# MoaD/ThiS family protein: minibinder design notes

The target is a MoaD/ThiS family protein from Nitrososphaerota.

Target sequence: MRVELIGYLKAEAGSEYVEVKVGGGVGLVEALKMLPEKVRKHVIDEETGKPVSGLLILVNGSEVKLSQVYGVKVNEDDIITLIPAIHGGYER

Starting binder, 77 residues: NNNHSSKESARARRILRAILKVLRNRFKEFRDVKDDITLEELAERVRRELKKVDPDSEKGEVLQMLLSVLEELIAEQ

This is the structural model for those sequences.
């Protein structure tokens, strides 16, 4: 599974993408928890185990709303795109 | 010359299409925007719509976020 990175996530990773090995398929949230810590810390809220608020998550070019993330599975051929909030996912 | 929009990378086209889908699904004023729009054309359209909204509103924040991505993709080309 390829995770495309933009903005400060790209800067944190030092790359336009990271590869995550998900095998035969996993839940989207479980896959995001497999991200390297330098990216994951901005993607998963460590207290709730849920994606941070304000994050836009795209699976193969389609938005998955945060209310729907637990109903989504991903596999090795999927391309995930993470678009961070301008202020690191916290409220104004 | 070299400013022809047909030279956009596969990464840029993929993300451009995705941003357009987000905009069409969230905001009615983008529903007439065609799939063949370029990065620069969509960024200019988002700038115009952003001038009409409170930048501190939810819509203003989403438009600014997506504009920042479009500008980054343009700079990557």
């Amino acid at each position: 599974m390829r995770v495309e990175l933009i903005g400060y996530l790209k800067a944190e990773a030092g790359s336009e993408y990271v590869e995550v090995k998900v095998g035969g398929g996993v839940g989207l949230v479980e896959a995001l928890k497999m991200l390297p810590e330098k990216v994951r810390k901005h993607v998963i809220d460590e207290e709730t185990g849920k994606p941070v608020s304000g994050l836009l998550i795209l699976v193969n070019g389609s938005e998955v709303k945060l209310s729907q993330v637990y109903g989504v599975k991903v596999n090795e051929d999927d391309i995930i795109t993470l678009i961070p909030a301008i202020h690191g996912g916290y409220e104004r | 010359n070299n400013n022809h929009s047909s030279k956009e990378s596969a990464r840029a086209r993929r993300i451009l299409r995705a941003i357009l889908k987000v905009l069409r699904n969230r905001f009615k004023e983008f529903r007439d925007v065609k799939d063949d729009i370029t990065l620069e054309e969509l960024a200019e359209r988002v700038r115009r719509e952003l001038k009409k909204v409170d930048p501190d509103s939810e819509k203003g924040e989403v438009l600014q976020m997506l504009l920042s991505v479009l500008e980054e993709l343009i700079a990557e080309q």

Everything below is computed, structures and outcomes alike: none of these binders has been made or tested, and every statement about binding is a prediction.

## Step 1: R11K/K21R

The parent, meaning the best design so far, is here the starting design. Changing R11 to lysine and K21 to arginine, both on binder helix 2, ranks worse, and the parent stays. In the parent, R11 forms a salt bridge with target E16 and hydrogen-bonds to the backbone of target L5 and E16. K11 keeps the salt bridge and the L5 bond but loses the one to E16's backbone. R21 finds no lasting partner, where K21 had only grazed target G61 and S62. A likely reason is that lysine, with fewer hydrogen-bonding groups than arginine, cannot hold all of R11's contacts at once.

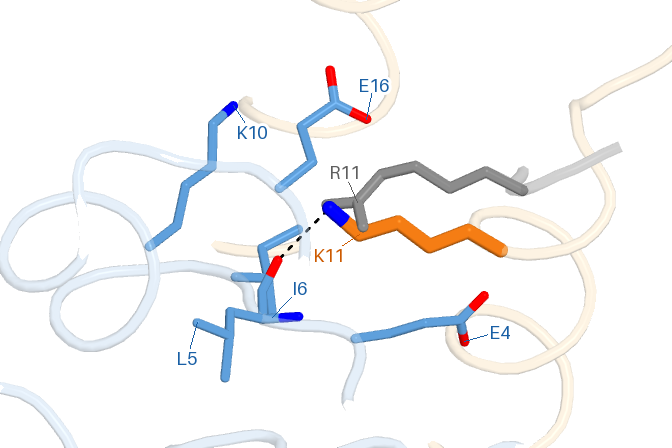
Close-up of R11K, with the old side chain in gray, the new one in orange and target residues E4, L5, I6, K10 and E16 in blue. Dashes in these pictures mark polar contacts in a single prediction; the discussion ignores those that don't recur across predictions.

## Step 2: K21R/D56S/E72Q

This triple change pairs K21R with a loop change, D56S, and with E72Q on helix 4. Predicted affinity is lower, so the parent is kept. E72 starts with a salt bridge to target K10 and a hydrogen bond to the backbone of target G7; Q72 has neither and rests against target I6 instead. R21 gains a hydrogen bond to target S62, while position 56 touches nothing before or after. The loss probably reflects the missing negative charge opposite K10, though the three changes are not separated here.

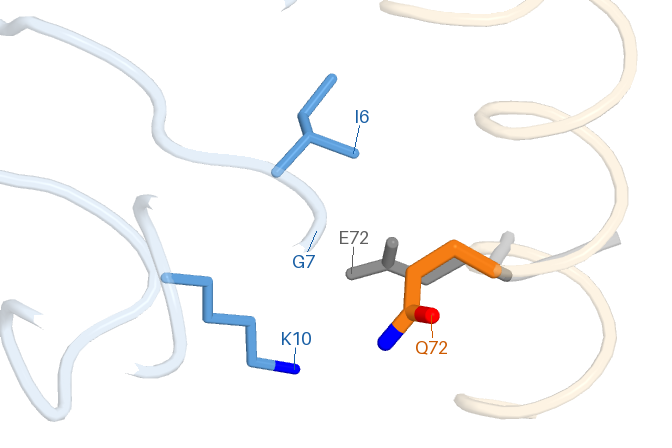
Close-up of E72Q, with target residues I6, G7 and K10.

## Step 3: E61Q/Q64R

Both changes are on helix 4, at the edge of the interface or beyond it. The result ranks about the same as the parent, which is not replaced. Residue 61 has no target contact in either form, and residue 64 only brushes target I86, whether glutamine or arginine. M65 loses its contact with target A85, at no visible cost. Positions this far out seem to tolerate a change of charge.

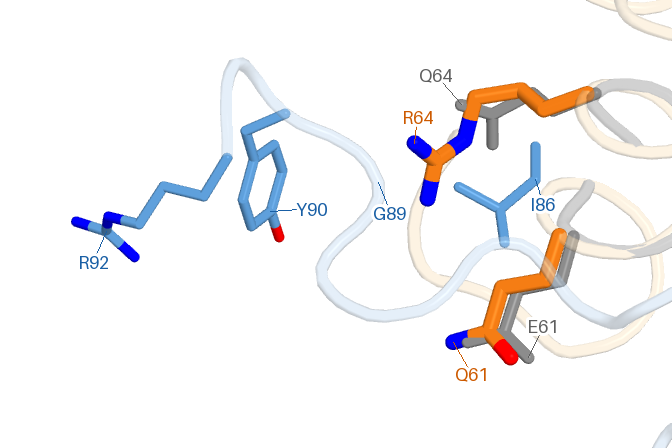
Close-up of Q64R and E61Q, with target residues I86, G89, Y90 and R92.

## Step 4: R11H/A18V

Two helix 2 residues change: R11 to histidine and A18 to valine. The pair is predicted to be very harmful, and the parent stands. H11 still lies against target E16 but has lost the salt bridge and both backbone hydrogen bonds. V18 keeps A18's contact with target L58 and trades G61 for T81, while neighboring V22 picks up L58. Histidine is shorter than arginine and mostly uncharged at neutral pH, which may explain much of the drop, but A18V could contribute too.

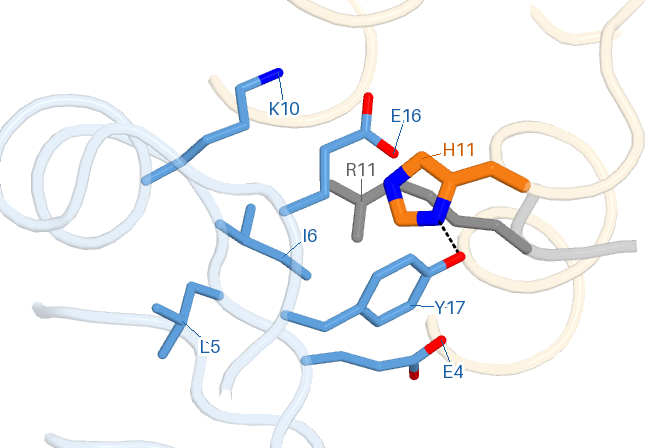
Close-up of R11H, with target residues E4, L5, I6, K10, E16 and Y17.

## Step 5: L66E/V69A/E72K

Three helix 4 residues change together, and the design ranks far worse; the parent remains. The model no longer settles on a reliable bound arrangement, so there are no new contacts to read. What is at stake is clear from the parent: V69 sits on target I6 and I83, E72 bridges to K10, and L66 lies at the fringe of L56. E72K puts a positive charge where the partner is also positive, and L66E puts a charge beside a greasy residue. Either could plausibly hurt, and the step cannot say which matters more.

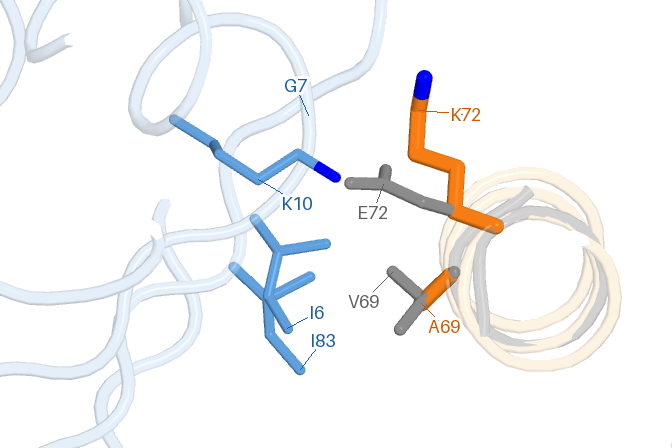
Close-up of E72K and V69A, with the variant laid onto the earlier design's pose and target residues I6, G7, K10 and I83.

## Step 6: A18T/E72T

A18 on helix 2 and E72 on helix 4 both become threonine. By the model this design is much less likely to bind, and it is not carried forward. T18 keeps the alanine's contacts with target L58 and G61. T72 reaches nothing steadily, so the K10 salt bridge and the G7 backbone bond both go, and R11 also loses its bond to the backbone of E16. The short, uncharged side chain at 72 is the likelier culprit, since contacts at 18 hardly change.

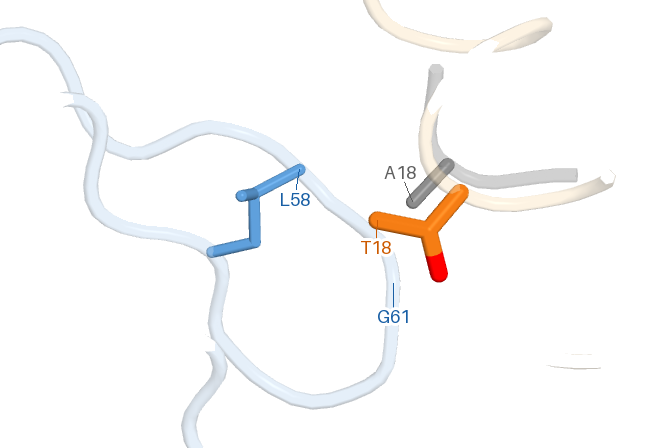
Close-up of A18T, with target residues L58 and G61.

## Step 7: K21R/V69I/E72D

One helix 2 change, K21R, joins two on helix 4, V69I and E72D. The combination ranks worse than the parent, which is retained. D72 keeps the salt bridge to target K10 but not the hydrogen bond to G7's backbone, and I69 still touches I6 but no longer I83. The whole binder also shifts: R26 loses its salt bridge with target E63, and M65 its contact with L56. Aspartate has the right charge on a shorter side chain, which may be part of the problem, but the shift makes any single cause uncertain.

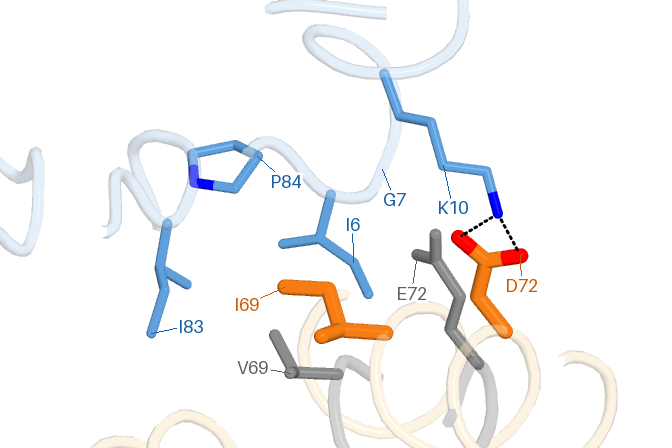
Close-up of E72D and V69I, with target residues I6, G7, K10, I83 and P84.

## Step 8: A18R/D56K/L63Y

A18 becomes arginine, alongside two changes at positions with no target contact, D56K in a loop and L63Y on helix 4. Predicted affinity is about unchanged, so the parent stays. R18 does a great deal that alanine could not: it forms a salt bridge with target E4, hydrogen-bonds to T81 and lies along L58 and T81. In exchange, R14 leaves I79 and R11 loses its bond to E16's backbone. The contacts do not explain why so much gain at 18 brings no net improvement; the losses nearby or the two other changes may offset it.

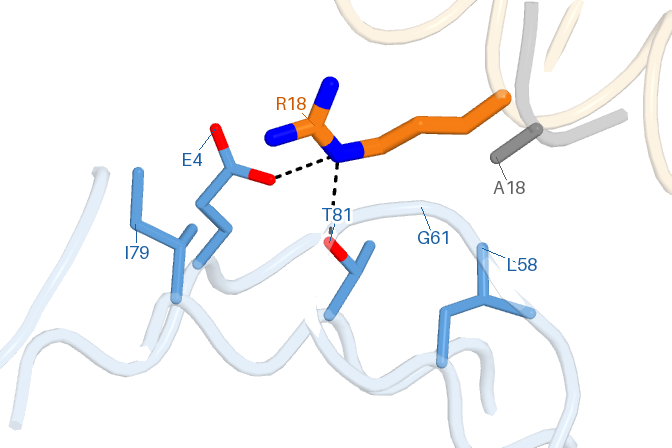
Close-up of A18R, with target residues E4, L58, G61, I79 and T81.

## Step 9: D56N/E72Q

E72Q returns, this time with D56N in the loop. The pair is predicted to be harmful, and the parent is unchanged. Q72 now keeps the hydrogen bond to the backbone of target G7 but has no salt bridge with K10, while N56, like D56, touches nothing. This again fits a cost for removing the negative charge near K10.

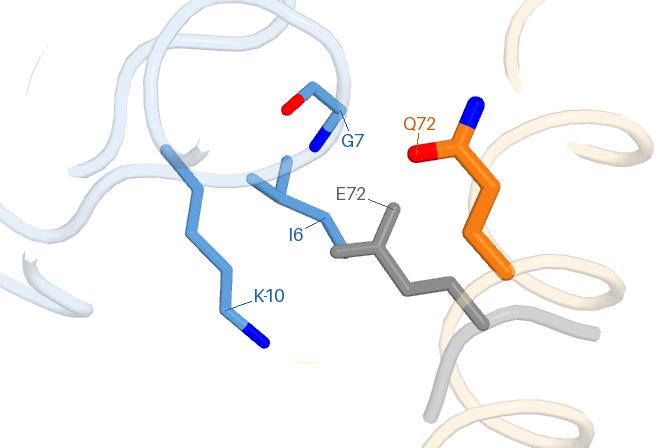
Close-up of E72Q, with target residues I6, G7 and K10.

## Step 10: V22Q/E72I

V22 on helix 2 becomes glutamine and E72 on helix 4 becomes isoleucine. The design ranks far worse and is dropped. No dependable bound arrangement comes out of the model, so the new side chains cannot be placed. In the parent, V22 lies against target E63 and E72 pairs with K10. Isoleucine cannot make that charge pairing, a probable part of the loss, but the effect of V22Q is not isolated.

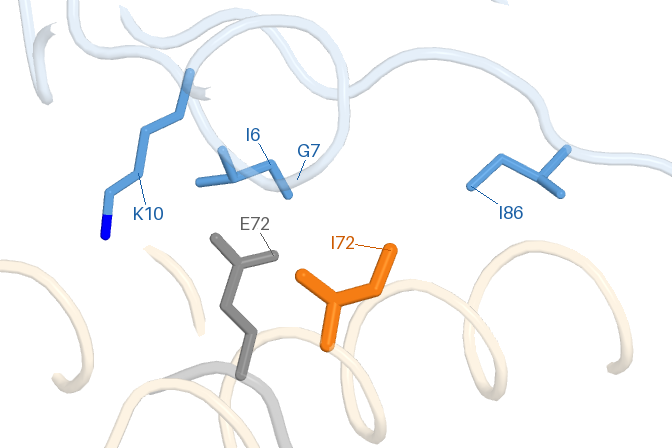
Close-up of E72I, with target residues I6, G7, K10 and I86.

## Step 11: A18R/V62I

A18R appears again, now with V62I on helix 4. This version ranks better and becomes the new parent. R18 makes the same contacts as in step 8: a salt bridge with target E4, a hydrogen bond to T81, and packing on L58 and T81. This time R11 keeps both its backbone bonds, K21 gains contact with S62 and V22 with L58, though R14 still leaves I79. Residue 62 has no target contact in either form. A long, positive side chain near E4 is a reasonable source of the gain, with V62I's share unknown.

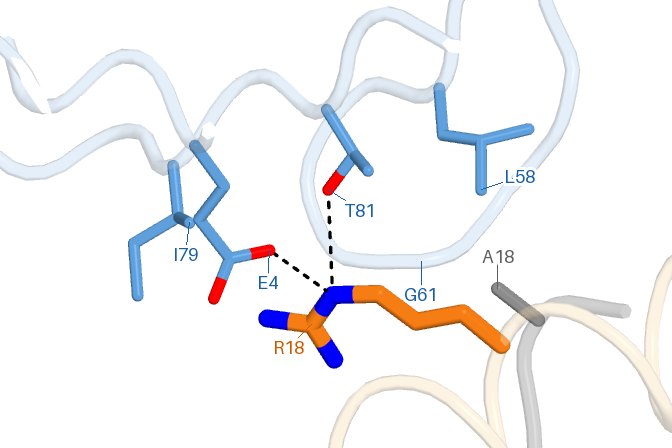
Close-up of A18R, with target residues E4, L58, G61, I79 and T81.

## Step 12: I15L/S68A

I15 on helix 2 becomes leucine and S68 on helix 4 becomes alanine. Predicted affinity is higher, and this design is the parent from here on. L15 sits on target I6 just as I15 did, and residue 68 stays at the margin of I86. The listed contacts are the same, so they do not explain the gain. Both changes at least keep or add nonpolar character beside nonpolar target residues.

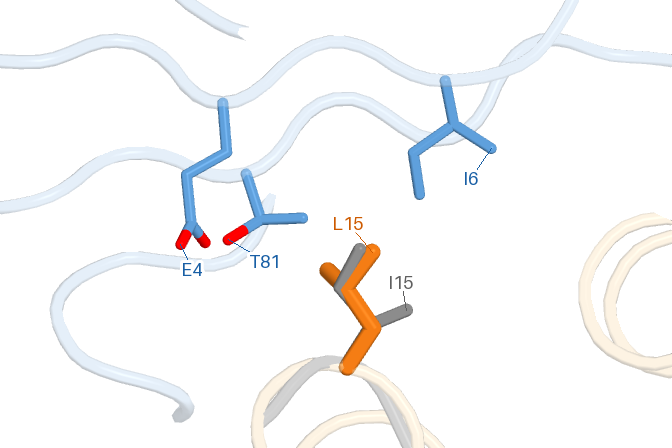
Close-up of I15L, with target residues E4, I6 and T81.

## Step 13: R24H/E61Q

R24H on helix 2 and E61Q on helix 4 both fall outside the contact area. The pair is predicted to be harmless, ranking level with the parent, which stays. Neither position touches the target before or after; the only recorded difference is that L66 loses its contact with L56. With no direct role at the interface, little effect is unsurprising.

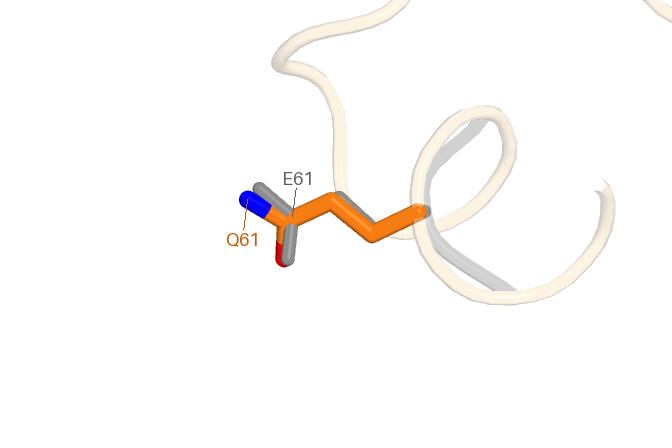
Close-up of E61Q, where no target residue is close enough to be drawn.

## Step 14: E61Q/M65I/V69A

Three helix 4 changes come together, and the design ranks better, replacing the parent. I65 keeps M65's contacts with target L56, I83 and A85, and exchanges I86 for G54. A69 still touches I6 despite its smaller size, and Q61 remains clear of the target. More surprisingly, E72 gives up its salt bridge with K10 and its bond to G7's backbone, and now lies against I6 and G7. The gain may come from a closer nonpolar fit around 65 and 69, but the changes are not tested apart.

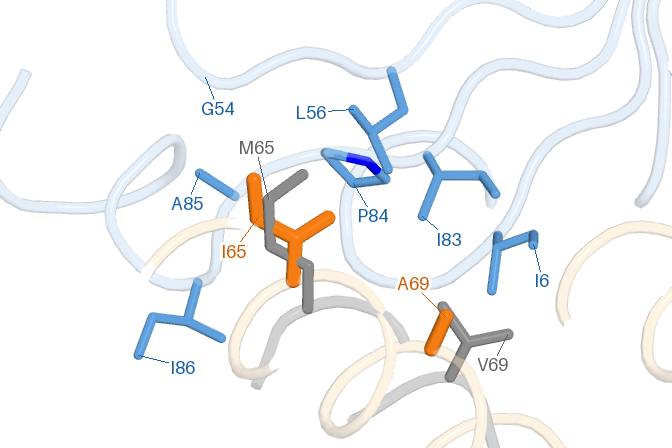
Close-up of M65I and V69A, with target residues I6, G54, L56, I83, P84, A85 and I86.

## Step 15: R18L/L66V

R18 on helix 2 becomes leucine and L66 on helix 4 becomes valine. By the model the result is less likely to bind, so the parent holds. L18 still covers target L58, G61 and T81, but the salt bridge with E4 and the hydrogen bond to T81 are gone. V66 only skims L56 and no longer reaches I83. Lost charge pairing at 18 and a smaller side chain at 66 both fit the decline.

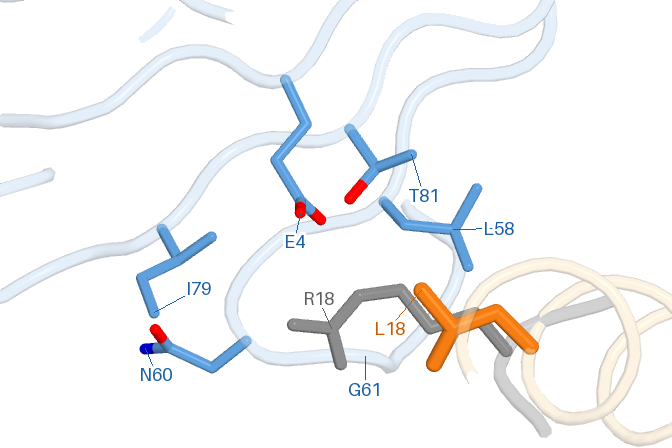
Close-up of R18L, with target residues E4, L58, N60, G61, I79 and T81.

## Step 16: I19T/V22E/A69F

The changes are I19T and V22E on helix 2 and A69F on helix 4. The outcome is far worse, and the parent is kept. The model again gives no trustworthy placement. In the parent, V22 touches target L58 and E63, A69 touches I6, and I19 just reaches I83. V22E would set a negative charge near the negative E63, and A69F is a large increase in size; either is a plausible cause.

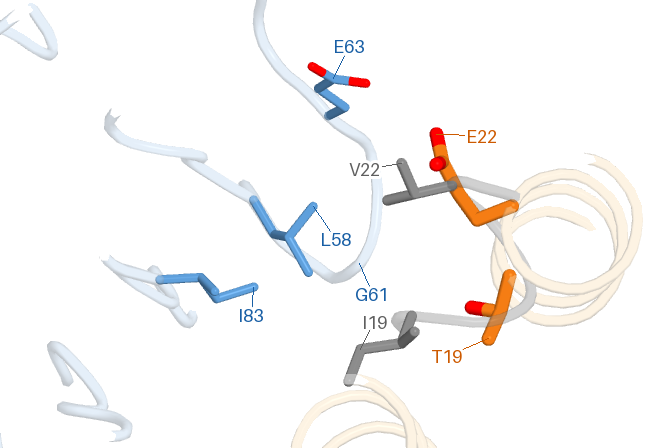
Close-up of V22E and I19T, with target residues L58, G61, E63 and I83.

## The best design

The design from step 14 is the best overall and ranks far better than the start. It carries I15L, A18R, E61Q, V62I, M65I, S68A and V69A.

Final binder: NNNHSSKESARARRLLRRILKVLRNRFKEFRDVKDDITLEELAERVRRELKKVDPDSEKGQILQILLAALEELIAEQ

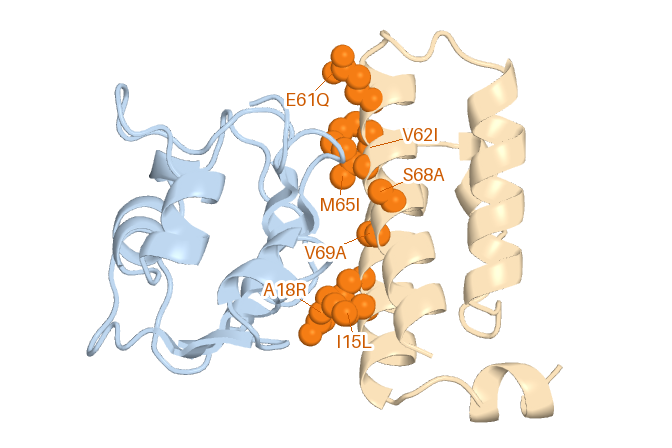
The whole final complex, with the target in pale blue, the binder in pale orange and the side chains that differ from the start as orange spheres.

## What this target wants from a binder

The predictions favor two binder helices that combine a nonpolar core with charges matched to the target's own. On helix 2, position 11 does best as arginine, facing target E16 and the backbone of L5; lysine and histidine both came with losses. Position 18 favors arginine, which reaches E4 and T81. Valine, threonine and leucine there all appeared in designs that ranked worse, though always with a second change. R14 and R26 add salt bridges to E4 and E63 and were never varied.

The nonpolar part centers on target I6, L56, L58 and I83. Leucine at 15, isoleucine at 65, leucine at 66 and alanine at 69 serve it in the best design. Position 22 is best left as valine: glutamine and glutamate both came in designs that ranked far worse, each with other changes.

Near K10, the binder should stay negative. Every replacement of E72 ranked worse, always in company, even though E72 no longer pairs with K10 in the final model; E76 holds that salt bridge there. What to avoid, then, is positive charge at 72, negative charge near E63, and polar or charged residues facing the nonpolar patch. Positions 24, 61 and 64 look permissive, and are places to change other properties at little predicted cost.